# Reading a nanobody's interface with a winged helix-turn-helix domain

A loop methionine, its flexible, oily side chain next to an arginine, marked the site modelled on this target, a winged helix-turn-helix domain-containing protein from Pasteurellaceae. The binder was a 124-residue nanobody. Every structure and every effect of a replacement was predicted by computer, not measured.

Target sequence: MKNVNQNEKTSQTQNNRILHYLQTGNRLTSLDALRLFGCMRLSARIYDLKERGYLIEDEFVHDEQTGKSYKAYFMRDSV

Starting nanobody: ELQLVESGGGLVQAGGSLTVSCAASGRTISDFFMGWSRQAPGKERELVAGILSETITYYADSVKGRFTISRDNAKNTLYLQMNSLKPEDTAMYYCAALPFSLFDGEFDEDDFYWGQGTQVTVSG

Numbering runs sequentially along each chain, not by an antibody scheme. At the start, target M40 lay against binder L47 and W114 from the framework and E109 and F112 from CDR3, the third binding loop. Each mutant was built on and compared with the reference, the best design up to that point. All replacements were in the binder.

## 1. D104P

I'd call D104P, in CDR3, a big winner for predicted binding, and it became the reference. The aspartate had only grazed target K68 and S69, whereas proline nestled against target D63, T66 and Y70. Binder L52 also gained contact with target R35, and binder E106 with target Y70. Proline restricts the backbone, so it may have shaped the loop to fit while removing a negative charge near target D63.

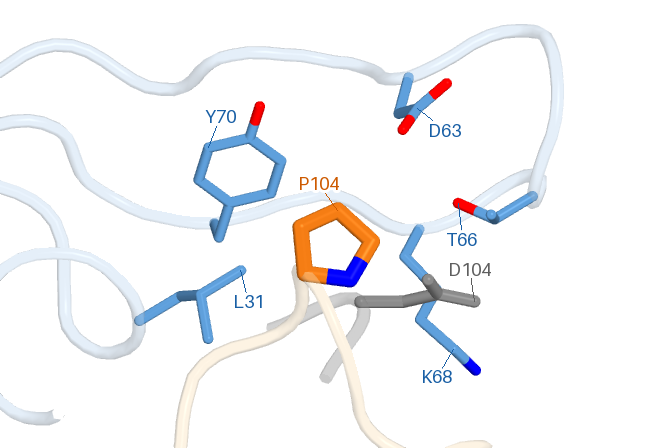
D104P, with the old binder laid onto the new pose, the old side chain gray, the new one orange, and target L31, D63, T66, K68 and Y70 blue. Dashes in these pictures mark polar contacts in a single prediction; the text counts only contacts that most of the models share.

## 2. S101E

The S101E mutant's predicted binding paralleled that of the reference, which was kept. Serine and glutamate at this CDR3 position both hydrogen-bonded to target K68 through their backbone, which may explain why the side chain mattered little. Binder Y58 gained contact with target L36, to no evident benefit.

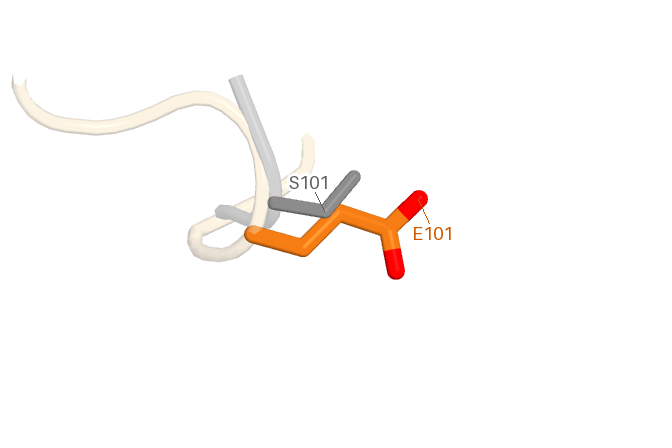
S101E, with no target residue near enough to be drawn.

## 3. Y58E

Binding was modelled for Y58E, in CDR2, which hurt it badly. Tyrosine had rested on target F37 and G38 and hydrogen-bonded to the F37 backbone. The mutant could not be placed reliably and was dropped. Glycine leaves the backbone exposed for a flat ring to cover, a job that a charged glutamate probably could not do.

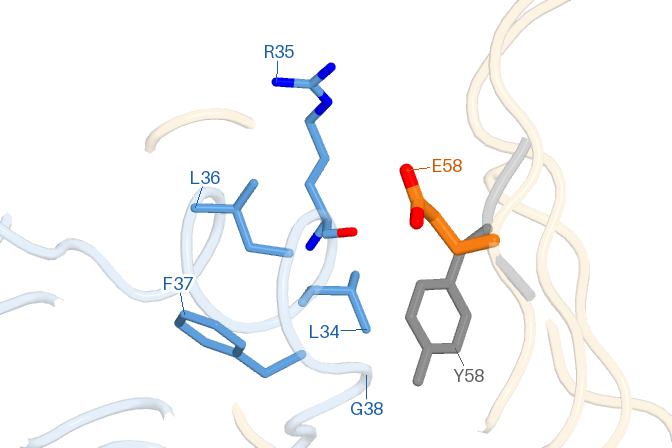
Y58E beside target L34, R35, L36, F37 and G38.

## 4. F112R

For F112R, in CDR3, expected binding was far weaker than the reference's. Phenylalanine had pressed against target M40, and with arginine no dependable complex emerged. Aromatic rings pair well with methionine, so the likely trouble was putting a charge into an oily cluster. Phenylalanine stayed.

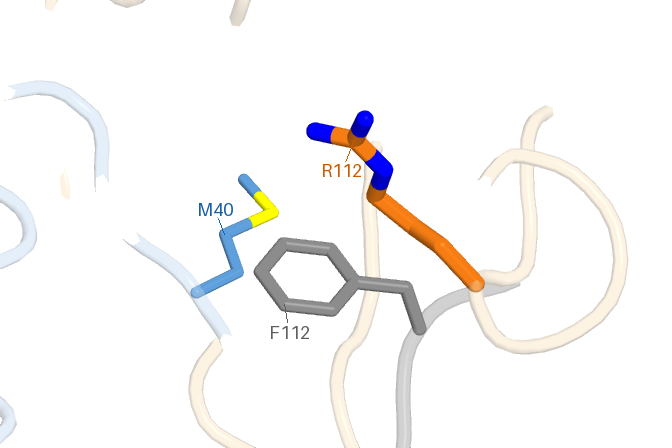
F112R beside target M40.

## 5. E109M

With E109M, in CDR3, predicted affinity stayed put, as did the reference. Glutamate had leaned on target R41 and shared a backbone-to-backbone hydrogen bond with target M40. Methionine lay against both residues without that bond. Despite the neighbouring arginine, a negative charge seemed unnecessary here.

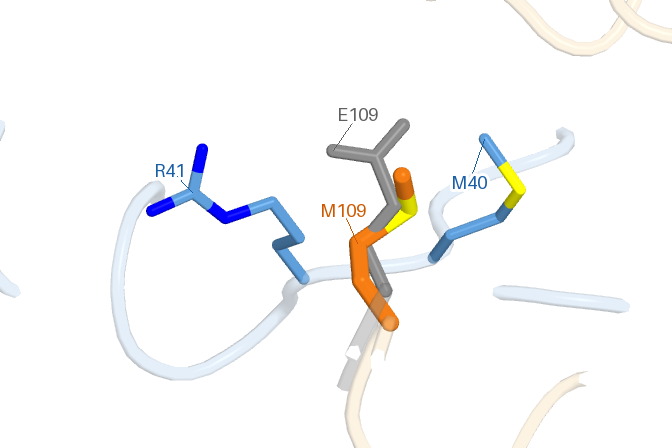
E109M beside target M40 and R41.

## 6. P104V and E109W

I'd call P104V with E109W a heavy loser for predicted binding, and neither was kept. In the reference, the proline met target D63, T66 and Y70, and the glutamate met target M40 and R41. This double CDR3 mutant had no trustworthy placement. Losing proline was a plausible cause, but the bulky tryptophan could also have contributed.

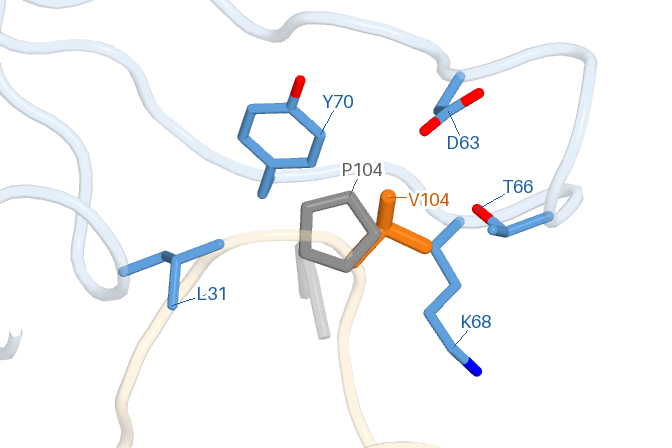
P104V, with the mutant laid onto the earlier design's pose, near target L31, D63, T66, K68 and Y70.

## 7. G105I

The G105I mutant underperformed the reference in predicted binding and was set aside. This CDR3 glycine had brushed target S30, K68 and Y70. Isoleucine reached target F60 and K71, and binder D108 met target R41. However, binder S101 lost its hydrogen bond to target K68, and binder P104 left target D63 and Y70. Making room for a branched side chain apparently unseated the neighbouring stretch of loop.

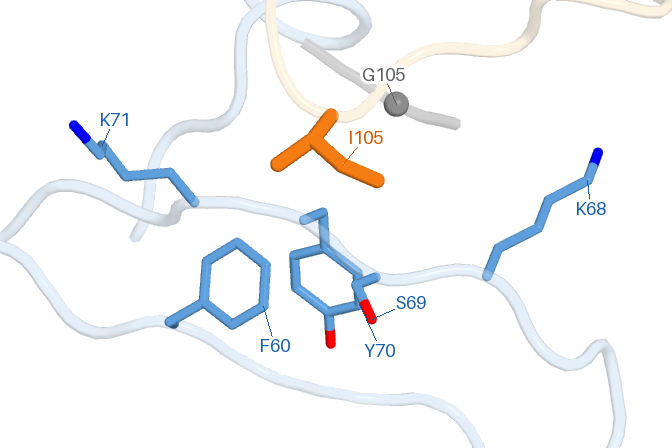
G105I among target F60, K68, S69, Y70 and K71.

## 8. E109Q

Binding was computed for E109Q, which neither helped nor hurt, so the reference stood. Glutamine, similar in shape to glutamate but uncharged, preserved the backbone bond with target M40 and the contact with target R41. Charge again looked dispensable here. In the binder's framework, E44 lost its hydrogen bond to target S11 without apparent cost.

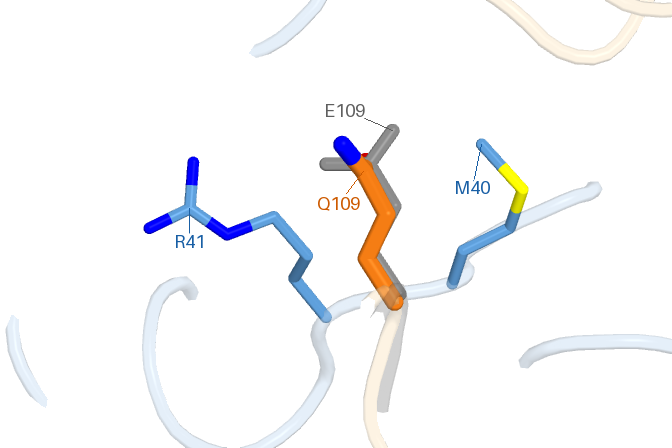
E109Q beside target M40 and R41.

## 9. D108Y

For D108Y, in CDR3, expected binding was on par with the reference's, and aspartate was retained. Both side chains merely skimmed target M40, so the large ring seemingly found little to do. Binder I56 gained contact with target R35, while binder E109 lost its backbone bond with target M40.

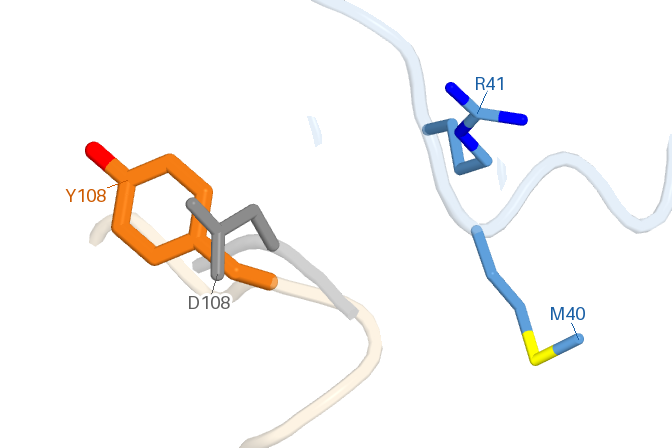
D108Y near target M40 and R41.

## 10. F107Y and D108S

With F107Y and D108S together in CDR3, predicted affinity decreased, and the pair was discarded. Phenylalanine had covered S30, L31 and L34 on a target helix. Tyrosine kept only S30, adding a hydrogen bond to its backbone. Serine lost the aspartate's faint touch on target M40. Elsewhere, binder I56 and Y58 reached target R35 and L36 respectively, and binder E109 lost its backbone bond with target M40. The hydroxyl may have drawn the ring off the leucines, although neither replacement was tested alone.

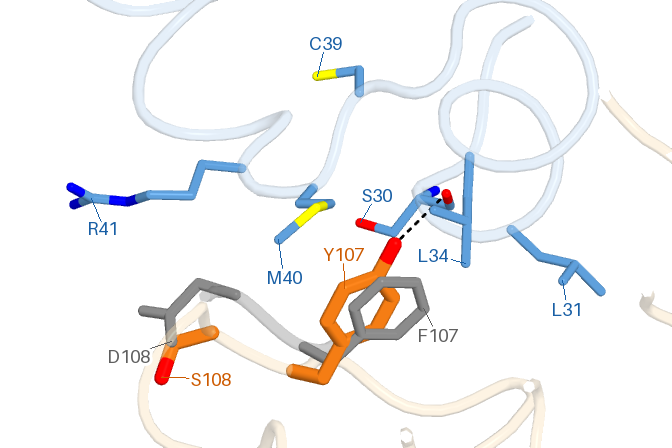
F107Y and D108S with target S30, L31, L34, C39, M40 and R41.

## 11. L102G

I'd call L102G, in CDR3, a loser for predicted binding, so leucine remained. Either residue scarcely reached target K68, and the differences lay elsewhere. Binder L52 left target R35, binder F103 left target L31, and binder Y58 lost its bond to the target F37 backbone, though binder E109 gained packing against target M40. Glycine may have loosened the loop and changed how the whole nanobody sat.

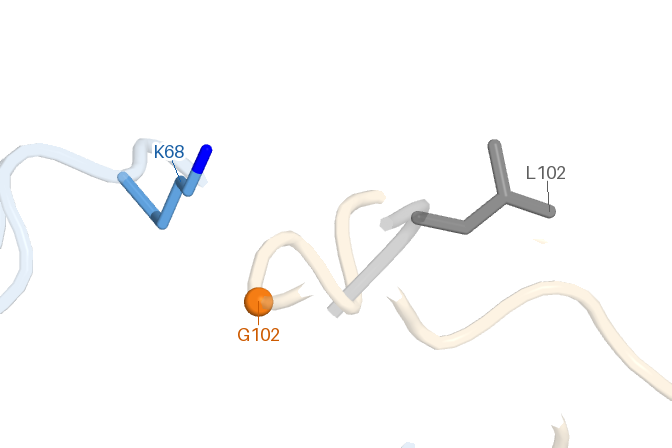
L102G, with the old binder laid onto the new pose, near target K68.

## 12. L52D

The L52D mutant's modelled binding matched the reference's, and it was not carried forward. In CDR2, leucine's packing against target R35 gave way to a salt bridge with the same residue, and binder Y58 picked up target L36. Arginine offers both a hydrocarbon stem and a charged tip, so one kind of contact may simply have paid for the other.

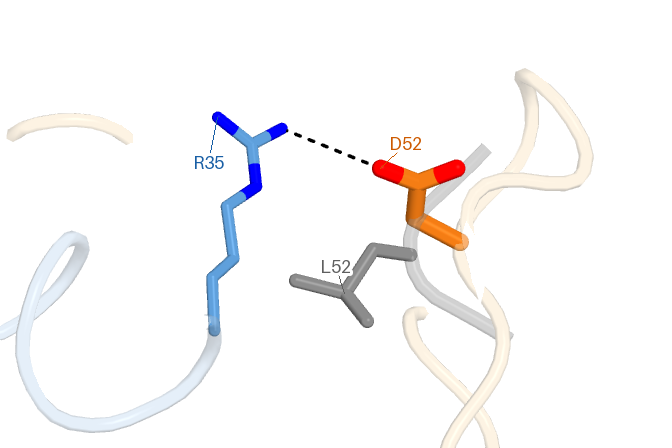
L52D beside target R35.

## 13. P104I

Binding was modelled for P104I, which hurt it severely, leaving the reference in place. Proline had fitted against target D63, T66 and Y70, but the isoleucine mutant gave no credible bound arrangement. Both residues are nonpolar, so this single replacement suggested that proline's compact ring or backbone restraint mattered more than oiliness.

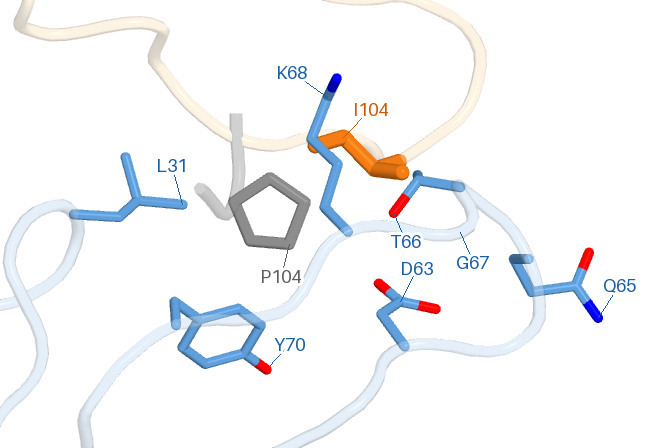
P104I, with the mutant laid onto the earlier design's pose, near target L31, D63, Q65, T66, G67, K68 and Y70.

## 14. I56D and E106D

For I56D with E106D, expected binding was stronger than the reference's, and this mutant took its place. In CDR2, I56 had lacked a consistent partner, whereas D56 formed a salt bridge with target R35. In CDR3, D106 kept the glutamate's contact with target Y70 and added hydrogen bonds to target S30 and the backbone of target K71. Binder Y58 also reached target L36. The new charge pair and the shorter acid both looked useful, but their contributions could not be separated.

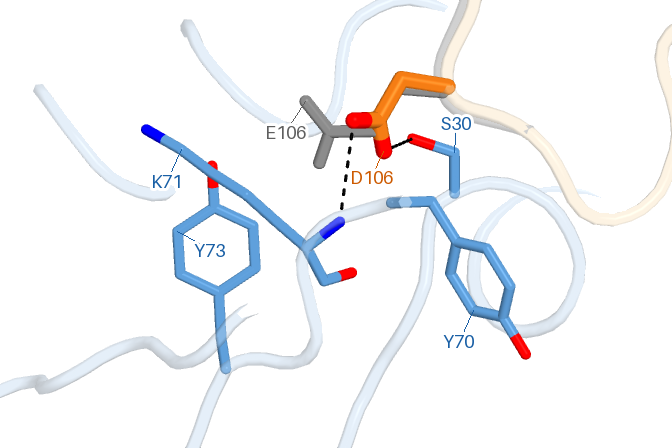
E106D among target S30, Y70, K71 and Y73.

## 15. F103L

With F103L, in CDR3, predicted affinity increased, giving a new reference. Leucine sat against target L31 just as phenylalanine had. Binder D108 gained contact with target R41, and binder E44 exchanged a hydrogen bond to target N7 for one to the backbone of target S11. The smaller residue may have let the loop settle, but the local contacts did not explain the gain.

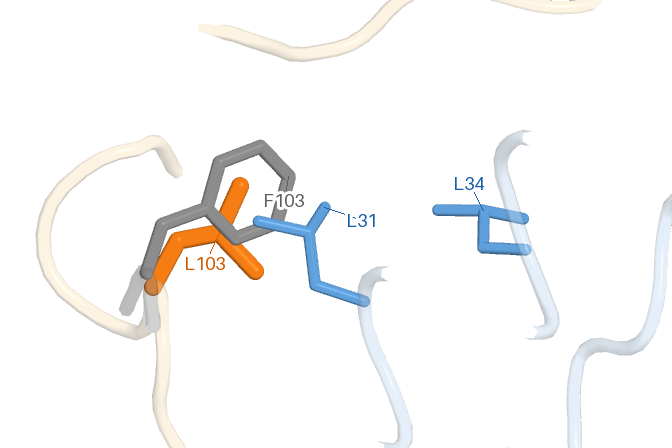
F103L beside target L31 and L34.

## 16. L52I and P104T

I'd call L52I with P104T a loser for predicted binding, and the reference held. Isoleucine maintained leucine's contact with target R35. Threonine hydrogen-bonded to target K68 but gave up proline's fit against target D63, T66 and Y70. Binder Y58 and F112 also lost touch with target L36 and L34 respectively. Earlier results made the missing proline the likelier cause, though this pair could not establish that.

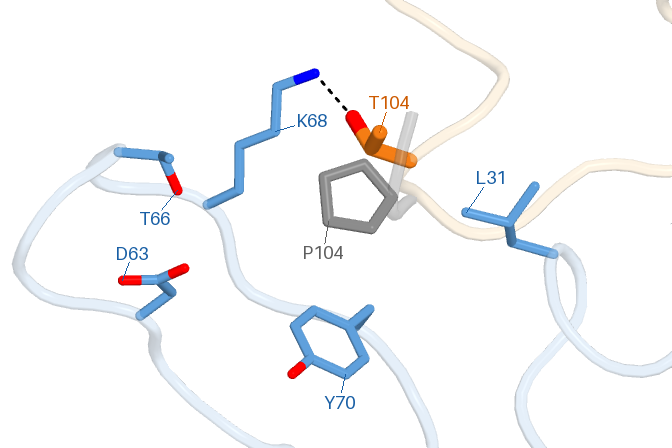
P104T near target L31, D63, T66, K68 and Y70.

## 17. F107R

The F107R mutant fell far short of the reference in predicted binding and was rejected. Phenylalanine had spanned target S30, L31, L34 and M40, while the arginine mutant could not be positioned with any certainty. This largely nonpolar patch probably offered little compensation for burying a charge.

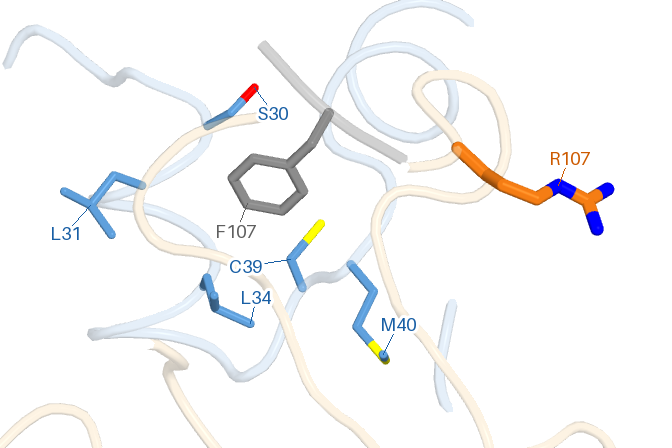
F107R, with the mutant laid onto the earlier design's pose, near target S30, L31, L34, C39 and M40.

## The final design and the target's preferences

The best design was mutant 15, carrying I56D, F103L, D104P and E106D. Its predicted binding was far better than the starting nanobody's, and its interface was modelled with confidence.

Final sequence: ELQLVESGGGLVQAGGSLTVSCAASGRTISDFFMGWSRQAPGKERELVAGILSETDTYYADSVKGRFTISRDNAKNTLYLQMNSLKPEDTAMYYCAALPFSLLPGDFDEDDFYWGQGTQVTVSG

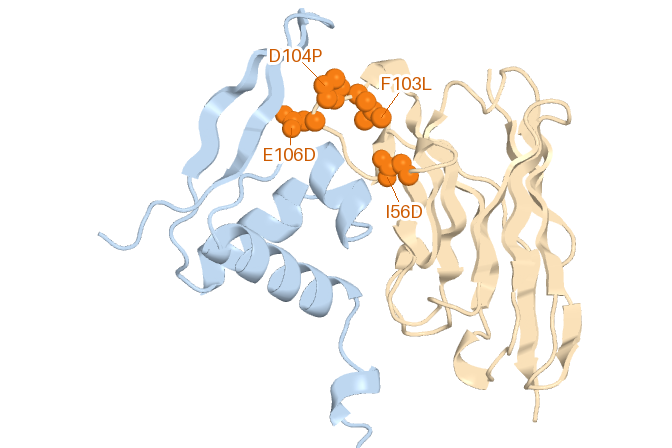
The final complex, with the target pale blue, the binder pale orange, and side chains that differ from the start as orange spheres.

The predictions favored aromatic cover for the target surface from L31 to M40. Binder F107 and F112 met target L34 and M40, with framework L47 and W114 also against the methionine, while binder Y58 lay across target L36, F37 and G38. In CDR3, they favored proline at 104 against target D63, T66 and Y70, with leucines at 102 and 103 and glycine at 105. Aspartates at binder 56 and 106 were favored as a pair, the first facing target R35 and the second target S30 and K71.

Binder positions 52, 101, 108 and 109 tolerated the single replacements tried. The predictions argued most strongly against putting charged residues in place of binder Y58, F107 or F112 and against giving up P104. They also disfavored a bulky side chain at 105 and glycine at 102, two binder positions where the original residues hardly met the target but probably helped set the loop's shape.